# Side-chain changes in a minibinder against a Maribacter DUF547 protein

A tryptophan on one of the target's helices is the most distinctive residue of this site, which also holds loop tryptophans and a stretch rich in lysine and arginine. The target is a DUF547 domain-containing protein from an uncultured Maribacter species, and the binder is a helical protein of 77 residues. All structures and effects described here are model predictions that no experiment has verified.

Target sequence: MRLSILLISVVVWSWSNLMTAQTTTENLHSGWNTLLKTYVDADGNVDYKNLKSCTPKIAAYLAKLENNAPNSTWSKNEKLAFYINLYNAATVNLILDNYPIKSIKKISRPWDKKWIAVGDKTLSLGDIEHKVLRKMQEPRIHFVINCASYSCPKLKNEAFVSSQIENQLEEATRSFINDPKRNKIDSKEAKLSKIFNWFKKDFTTKGSILDFITPYTSVKLTKQTDIDYVDYNWSLNEKK

Starting binder: MTEEEKDASKRLADYVILPGSDDDSAEAQALMSILGMSNSDFDEMTDKLFEMYFEFRAQGGTLDEFLDYLDGLIASQ

Backbone model:
């Protein structure tokens, strides 16, 4: 009776603590998830016009993230979800602050201005991308962070969460590589998004760019496959 | 390039990267006049400068390093 009660208490305690930790970090992003499902379509186009009225909800989400900054007890997946969602929500907030606008290129220093509060730090979008995300040895982040442009990876219409992030990263990577609007790949020539060239260092830690892409395509890529890069369309990723 | 054209080229880089003018259309028109640019030439040049800056940052460069790079290009004209 004593041993059985102790075993049950330990199992219940462990299960409750595990479920509570997962639920707590996923709950940080629930407000953002609701906005994404409402205002972002399956192709990643954003209804900025109607989302403008929800600017206070985005500000509340950013304030929630400020007050729940990652620490050394967070997993890699929890940190990835936090900073990917922060980057995307901050980018949407930046566009709304300047809306209507034809492109992020019309905003002053969109990646250099430090305005994003995280705990006791103030970061730029560039700090989040280059000093945090790119240092996490996860090249698939380049297919989930959105710069509000047509040629960017789709803004996913759901928030990233630690329990799903492996599947979310893999789906986003496969979707981007196989998107004919961004890449045209055959065995003789890979006409790739400039993202692969801009961030080449991140894609070549374990082989070539073509080695990185090969698991995601049915096309046989070889050393004879030529790489070319297509023009990048910076026009706003706006739902018409 | 004349010294006025070199100065206007530096102002163009600031216009694209560090916009802080009170009237963007007035600065754009002044730069186009000094540099002898049409509206389409100006749009093409500003787009190229922005993309150069974005690529420079993506490869680990700083804003100050990019401005120094541009100053060197302009001085060599």
């Amino acid at each position: 009776m004593r041993l059985s009660i102790l075993l049950i208490s330990v199992v219940v305690w462990s299960w409750s603590n595990l479920m509570t930790a997962q639920t707590t970090t996923e709950n940080l992003h629930s407000g953002w998830n609701t906005l994404l499902k409402t205002y972002v379509d399956a192709d990643g186009n954003v209804d900025y016009k109607n989302l403008k009225s929800c600017t206070p909800k985005i500000a509340a989400y950013l304030a929630k993230l400020e007050n729940n900054a990652p620490n050394s007890t967070w997993s890699k997946n929890e940190k990835l979800a936090f900073y990917i969602n922060l980057y995307n929500a901050a980018t949407v907030n930046l566009i709304l602050d300047n809306y209507p606008i034809k492109s992020i290129k019309k905003i002053s220093r969109p990646w250099d201005k430090k305005w994003i509060a995280v705990g006791d730090k103030t970061l730029s979008l560039g700090d989040i991308e280059h000093k945090v995300l790119r240092k996490m040895q996860e090249p698939r982040i380049h297919f989930v962070i959105n710069c509000a442009s047509y040629s960017c990876p789709k803004l996913k219409n759901e928030a990233f969460v630690s329990s799903q992030i492996e599947n979310q990263l893999e789906e986003a990577t496969r979707s981007f590589i196989n998107d004919p609007k961004r890449n045209k790949i055959d065995s003789k020539e890979a006409k790739l998004s400039k993202i692969f060239n801009w961030f080449k260092k991140d894609f070549t830690t374990k082989g070539s760019i073509l080695d990185f892409i090969t698991p995601y395509t049915s096309v046989k890529l070889t050393k004879q496959t030529d790489i070319d890069y297509v023009d990048y369309n910076w026009s706003l990723n706006e739902k018409k | 390039m004349t010294e006025e054209e070199k100065d206007a080229s530096k102002r163009l880089a600031d216009y694209v990267i560090l916009p802080g003018s009170d009237d963007d259309s007035a600065e754009a028109q002044a730069l186009m006049s000094i540099l002898g640019m049409s509206n389409s030439d100006f749009d093409e040049m500003t787009d190229k400068l922005f993309e150069m800056y974005f690529e420079f940052r993506a490869q680990g460069g700083t804003l100050d390093e990019f401005l120094d790079y541009l100053d060197g290009l302009i001085a060599s004209q």

Each mutant is made from the running best and compared with it. Changes are always to the binder.

## 1. A58Y

A58, in binder helix 3, packs against target W198 and F199, and its backbone hydrogen-bonds to target R134. Tyrosine here is predicted to impair binding. The mutant has no reliable pose, probably because the ring is too large for this spot.

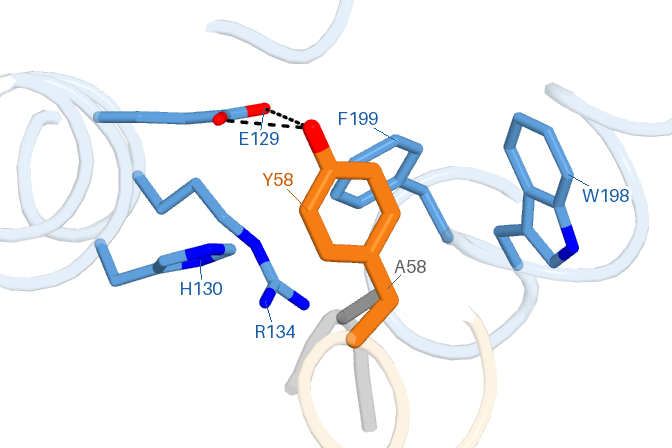
A58Y near target R134, W198 and F199, with the old side chain gray, the new one orange and target residues blue. The close-ups each come from a single predicted structure, whose polar contacts are dashed; only those that persist from model to model count as bonds in the text.

## 2. P19V, E55D, A58L

P19, in binder helix 1, contacts target S108, E55 packs on and hydrogen-bonds to target W198, and A58 lies against W198 and F199. Together the changes are predicted to diminish binding greatly. The model cannot place the binder with confidence. Bulk at 58 is a plausible cause, but is not isolated.

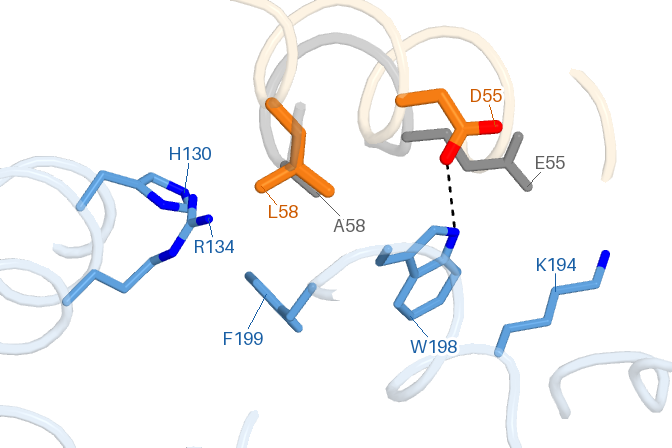
A58L and E55D near target R134, K194, W198 and F199.

## 3. I17V

I17, in helix 1, only grazes target R109. Predicted binding is essentially unchanged with valine. Its backbone hydrogen-bonds to R109 without evident benefit, and the change is not kept.

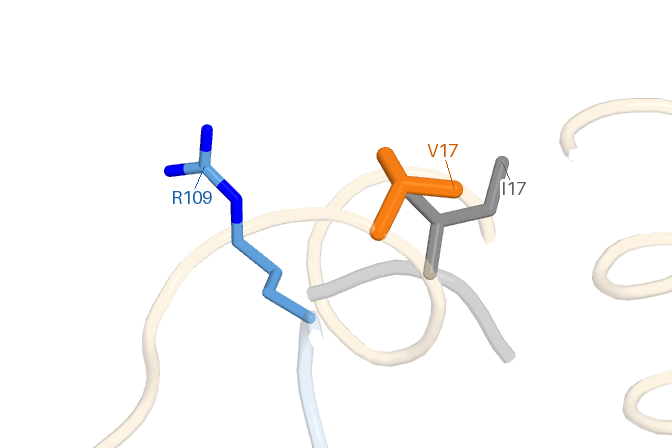
I17V beside target R109.

## 4. E51N

E51, in helix 3, rests against target W234. Asparagine is predicted to improve binding, and this mutant becomes the running best. N51 hydrogen-bonds to W234 and packs on target W198, while binder L63 gains contact with target R109. The shorter, neutral amide may fit better between the tryptophans in this design.

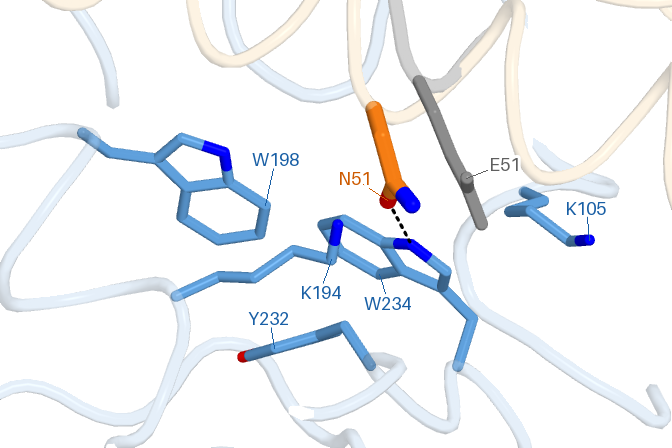
E51N among target K194, W198, Y232 and W234.

## 5. P19F, S25D, F50K

P19 now lies along target K106, I107 and S108, loop residue S25 has no steady partner, and F50 in helix 3 packs on target K105, W111 and W234. The combination is predicted to impair binding severely. No dependable pose remains. Losing the ring at 50 is a likely contributor, although the effects cannot be separated here.

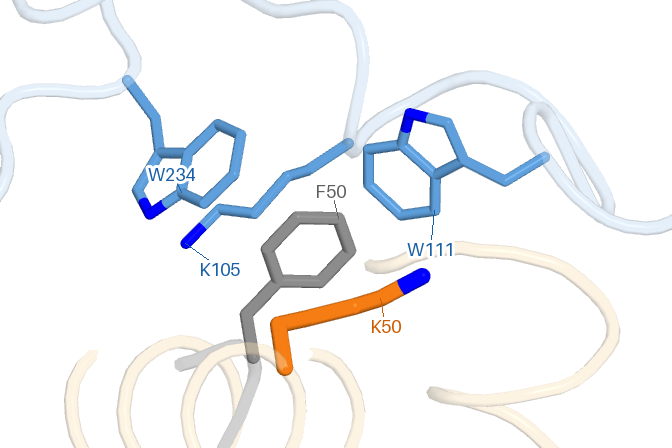
F50K near target K105, W111 and W234.

## 6. L18A, S21G, E55I

L18, in helix 1, packs on target R109, loop residue S21 makes no lasting contact, and E55 leans on target W198. These changes are predicted to diminish binding. A18 and I55 keep the same partners, but P19 leaves target I107 and S108, and N51 loses its hydrogen bond to W234. A smaller side chain and a more flexible loop may let the binder shift.

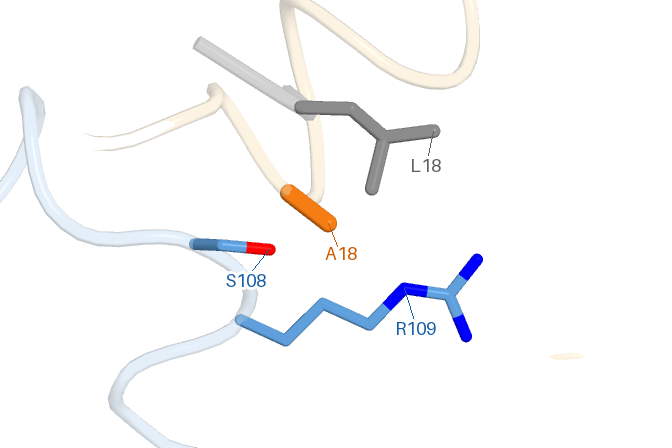
L18A beside target S108 and R109.

## 7. I17T

I17 sits at the interface edge, just reaching target R109. Threonine is predicted to impair binding. It grazes R109 too, and binder R57 gains packing on target W111, so contacts do not explain the loss. Since valine is tolerated, the binder's own fold may prefer a nonpolar residue here.

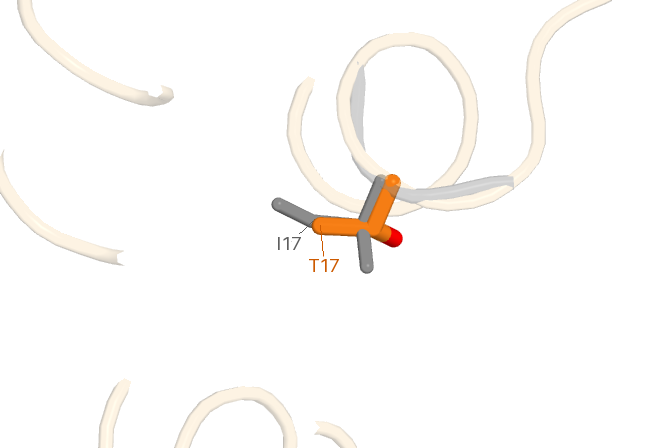
I17T, with no target residue close enough to be drawn.

## 8. A58M

The methyl group of A58 meets target W198 and F199. Methionine is predicted to diminish binding sharply. The pose becomes uncertain, suggesting that even a flexible side chain is too large here.

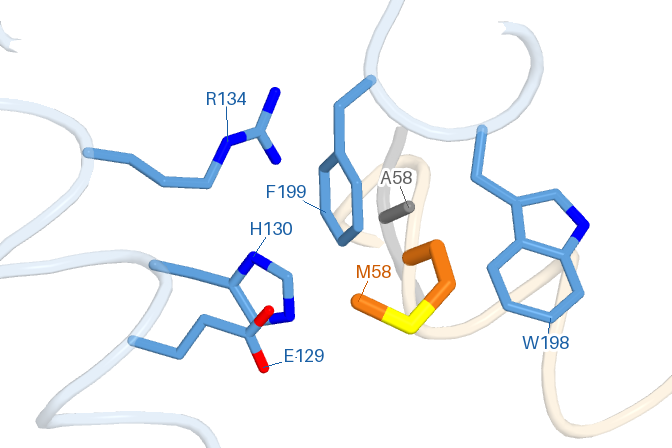
A58M near target H130, R134, W198 and F199.

## 9. F50K

F50 packs against target K105, W111 and W234. On its own, lysine is predicted to impair binding greatly. No credible pose is found, probably because aromatic packing is lost and a positive charge is placed beside K105. This change could by itself account for mutant 5.

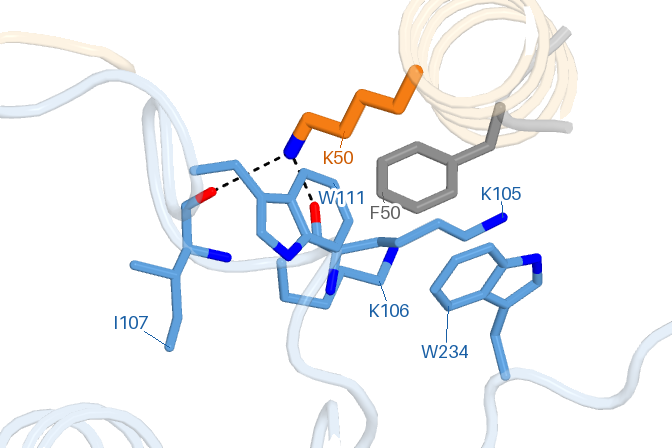
F50K near target K105, I107, W111 and W234.

## 10. F50L, Y53S, F54K

In helix 3, F50 contacts target K105, W111 and W234, Y53 hydrogen-bonds to target D112, and F54 packs on W111, W198, F199 and W234. Replacing these rings together is predicted to diminish binding drastically. The binder has no settled placement, plausibly because it loses much of the nonpolar surface facing the tryptophans.

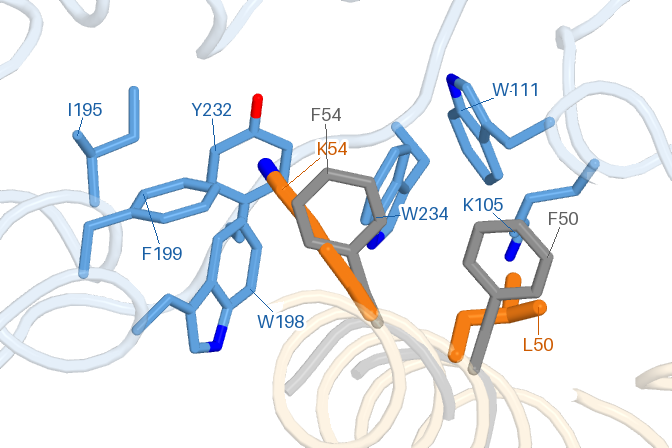
F54K and F50L laid onto the earlier design's pose, near target W111, W198, F199 and W234.

## 11. P19T

P19 rests on target K106, I107 and S108. Threonine is predicted to boost binding greatly, giving a new running best. T19 itself only brushes S108, and F54 loses contact with target F199. However, the L18 backbone now hydrogen-bonds to S108, and S21 to target K105 and K106. Removing the proline ring probably frees the neighboring backbone to lie along this stretch.

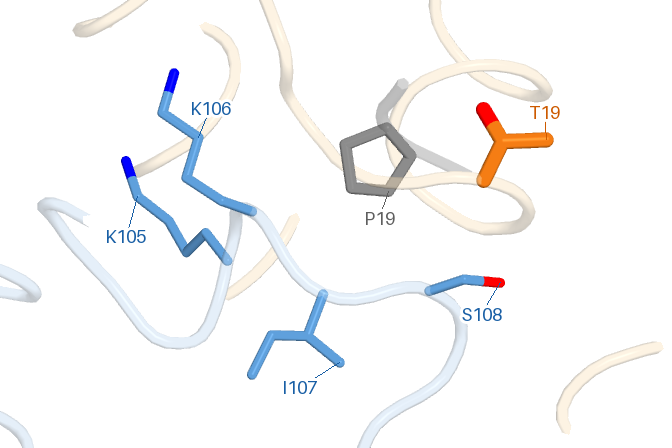
P19T beside target K105, K106, I107 and S108.

## 12. D23E, F54M, R57S

Loop residue D23 scarcely reaches target K106, F54 packs on target W111, W198 and W234, and R57 in helix 3 forms a salt bridge with target D112. The set is predicted to improve binding and is carried forward. E23 forms a salt bridge with K106, probably thanks to its extra length, and M54 keeps the tryptophan contacts. S57 gives up D112 and merely skims target H130 and R134. Y53 gains packing on D112, while A58 leaves W198. No single change can be credited.

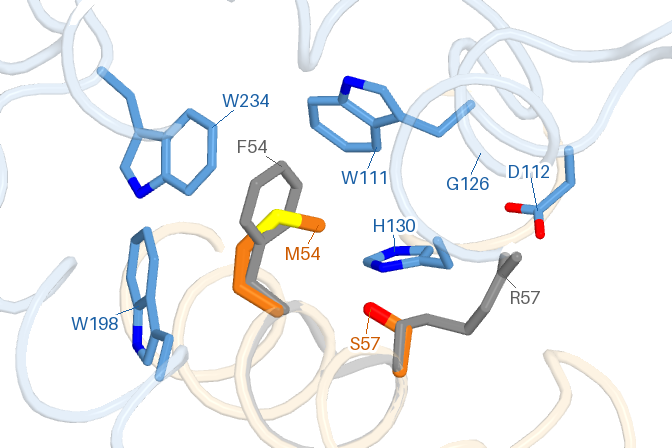
F54M and R57S near target W111, D112, H130, W198 and W234.

## 13. S21E, T46W, E55V

S21 hydrogen-bonds to target K105 and K106, T46 in helix 3 lightly touches K105, and E55 packs on target W198. This mutant is predicted to impair binding markedly. W46 packs on K105 and V55 on W198, but E21 has no steady contact, and binder N51 and Q59 lose hydrogen bonds to W198. The bulky tryptophan may displace the loop, though the cause is not isolated.

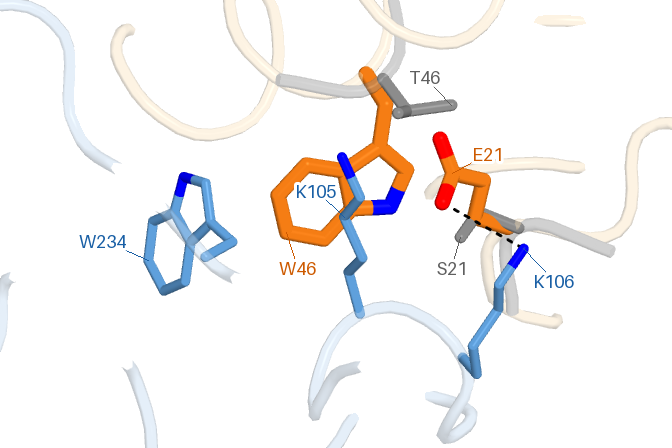
S21E and T46W near target K105, K106 and W234.

## 14. N51E

N51 packs on target K194 and W198, hydrogen-bonds to W234, and bonds to W198 through its backbone. Restoring glutamate leaves predicted binding about the same, so asparagine stays. E51 forms a salt bridge with K194 and contacts target Y232, but loses the W234 bond and approaches the like charge of target D231. These effects may cancel, and asparagine's earlier advantage seems to depend on context.

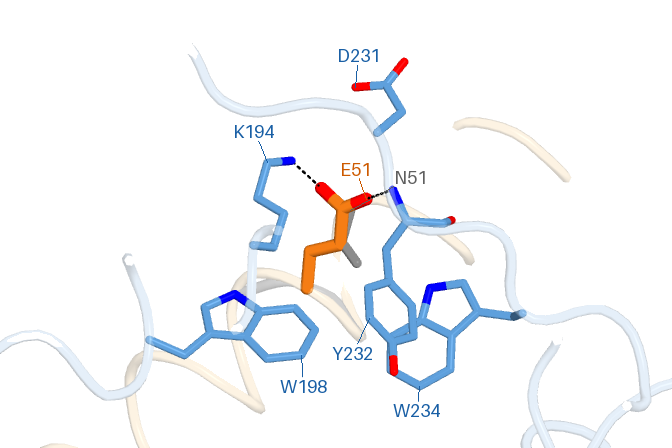
N51E among target K194, W198, D231, Y232 and W234.

## 15. S21M, D22F, A58L

S21 bonds to target K105 and K106, neighboring D22 grazes K106, and A58 contacts target R134 and F199. A large loss of binding is predicted. No trustworthy pose emerges. Crowding at 58 would fit the earlier mutants, but the larger loop residues may also contribute.

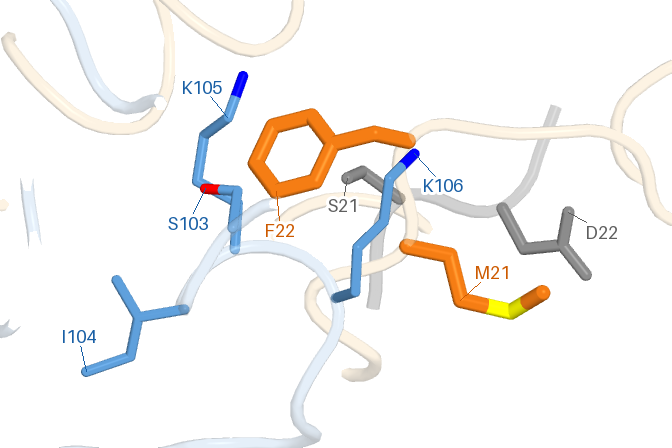
S21M and D22F laid onto the earlier design's pose, near target K105 and K106.

## 16. A58M

In the running best, A58 packs on target F199 and hydrogen-bonds to R134 through its backbone. Methionine is again predicted to diminish binding greatly. This time there is a pose, with M58 on W198 and F199, but the R134 bond is gone. E55 and Q59 lose contact with W198, and Y53 its packing on D112, as though the longer side chain levers helix 3 away.

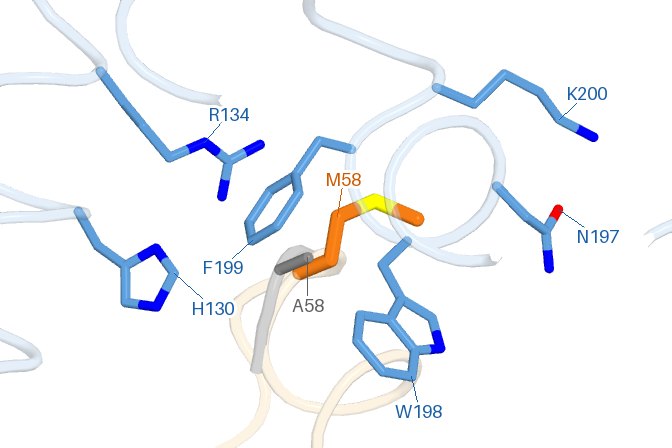
A58M near target R134, N197, W198 and F199.

## 17. S21V

S21 uses both its hydroxyl and its backbone to bond to target K105 and K106. Valine makes little difference to predicted binding and is not adopted. V21 keeps the backbone-to-backbone bond with K105 and packs against that residue, so the hydroxyl appears replaceable.

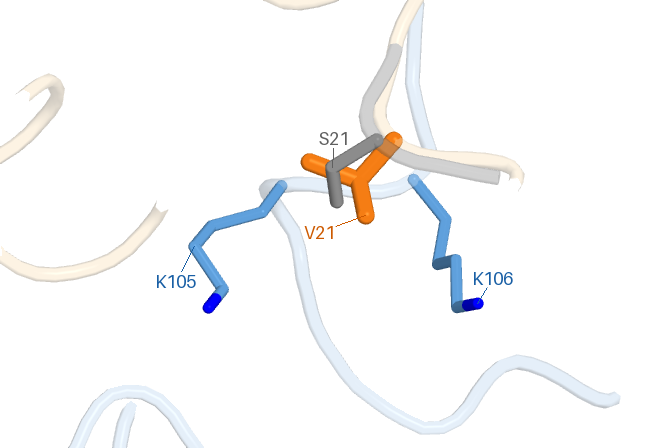
S21V beside target K105 and K106.

## 18. T46Y, D47V, M54F

In helix 3, T46 grazes target K105, D47 forms a salt bridge with K105 and packs on W234, and M54 lies against W111, W198 and W234. The changes are predicted to impair binding severely. The binder can no longer be placed reliably. Earlier designs accommodate F54, so the lost salt bridge or bulk at 46 is the likelier cause.

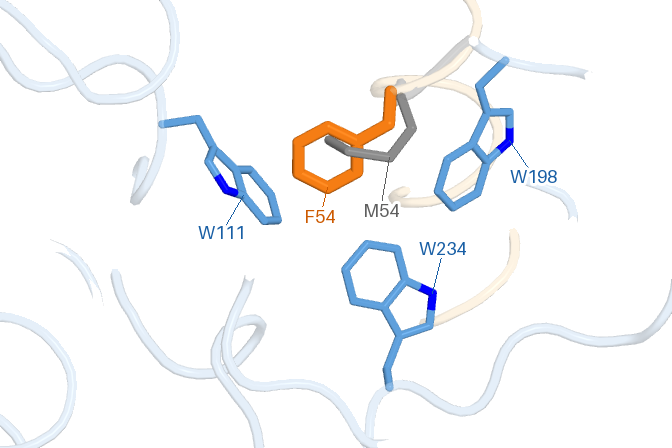
M54F laid onto the earlier design's pose, near target W111, W198 and W234.

## The best design and what the target wants

Mutant 12 is the best overall, carrying P19T, D23E, E51N, F54M and R57S. Its modelled interface is confident, and it is predicted to bind far better than the starting design.

Final binder: MTEEEKDASKRLADYVILTGSDEDSAEAQALMSILGMSNSDFDEMTDKLFNMYMEFSAQGGTLDEFLDYLDGLIASQ

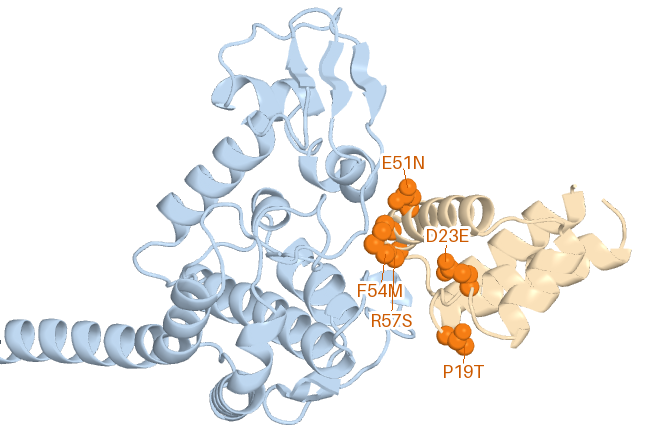
The final complex, with the target pale blue, the binder pale orange and side chains that differ from the start as orange spheres.

The predictions favor a nonpolar face on binder helix 3 against target W111, W198 and W234, with phenylalanine at 50, methionine or phenylalanine at 54, and a small alanine at 58 beside target F199. Asparagine suits 51, although glutamate does about as well in the final design.

Along target K105 to R109, they favor a binder backbone able to hydrogen-bond, with threonine in place of proline at 19, serine or valine at 21, and a nonpolar residue at 17. In the best design, acidic D47 and E23 pair with target K105 and K106, and Y53 bonds to target D112, though none is tested alone.

The clearest things to avoid are bulk at 58 and lysine at 50. Large rings at 46 are also suspect, but appear only alongside other changes.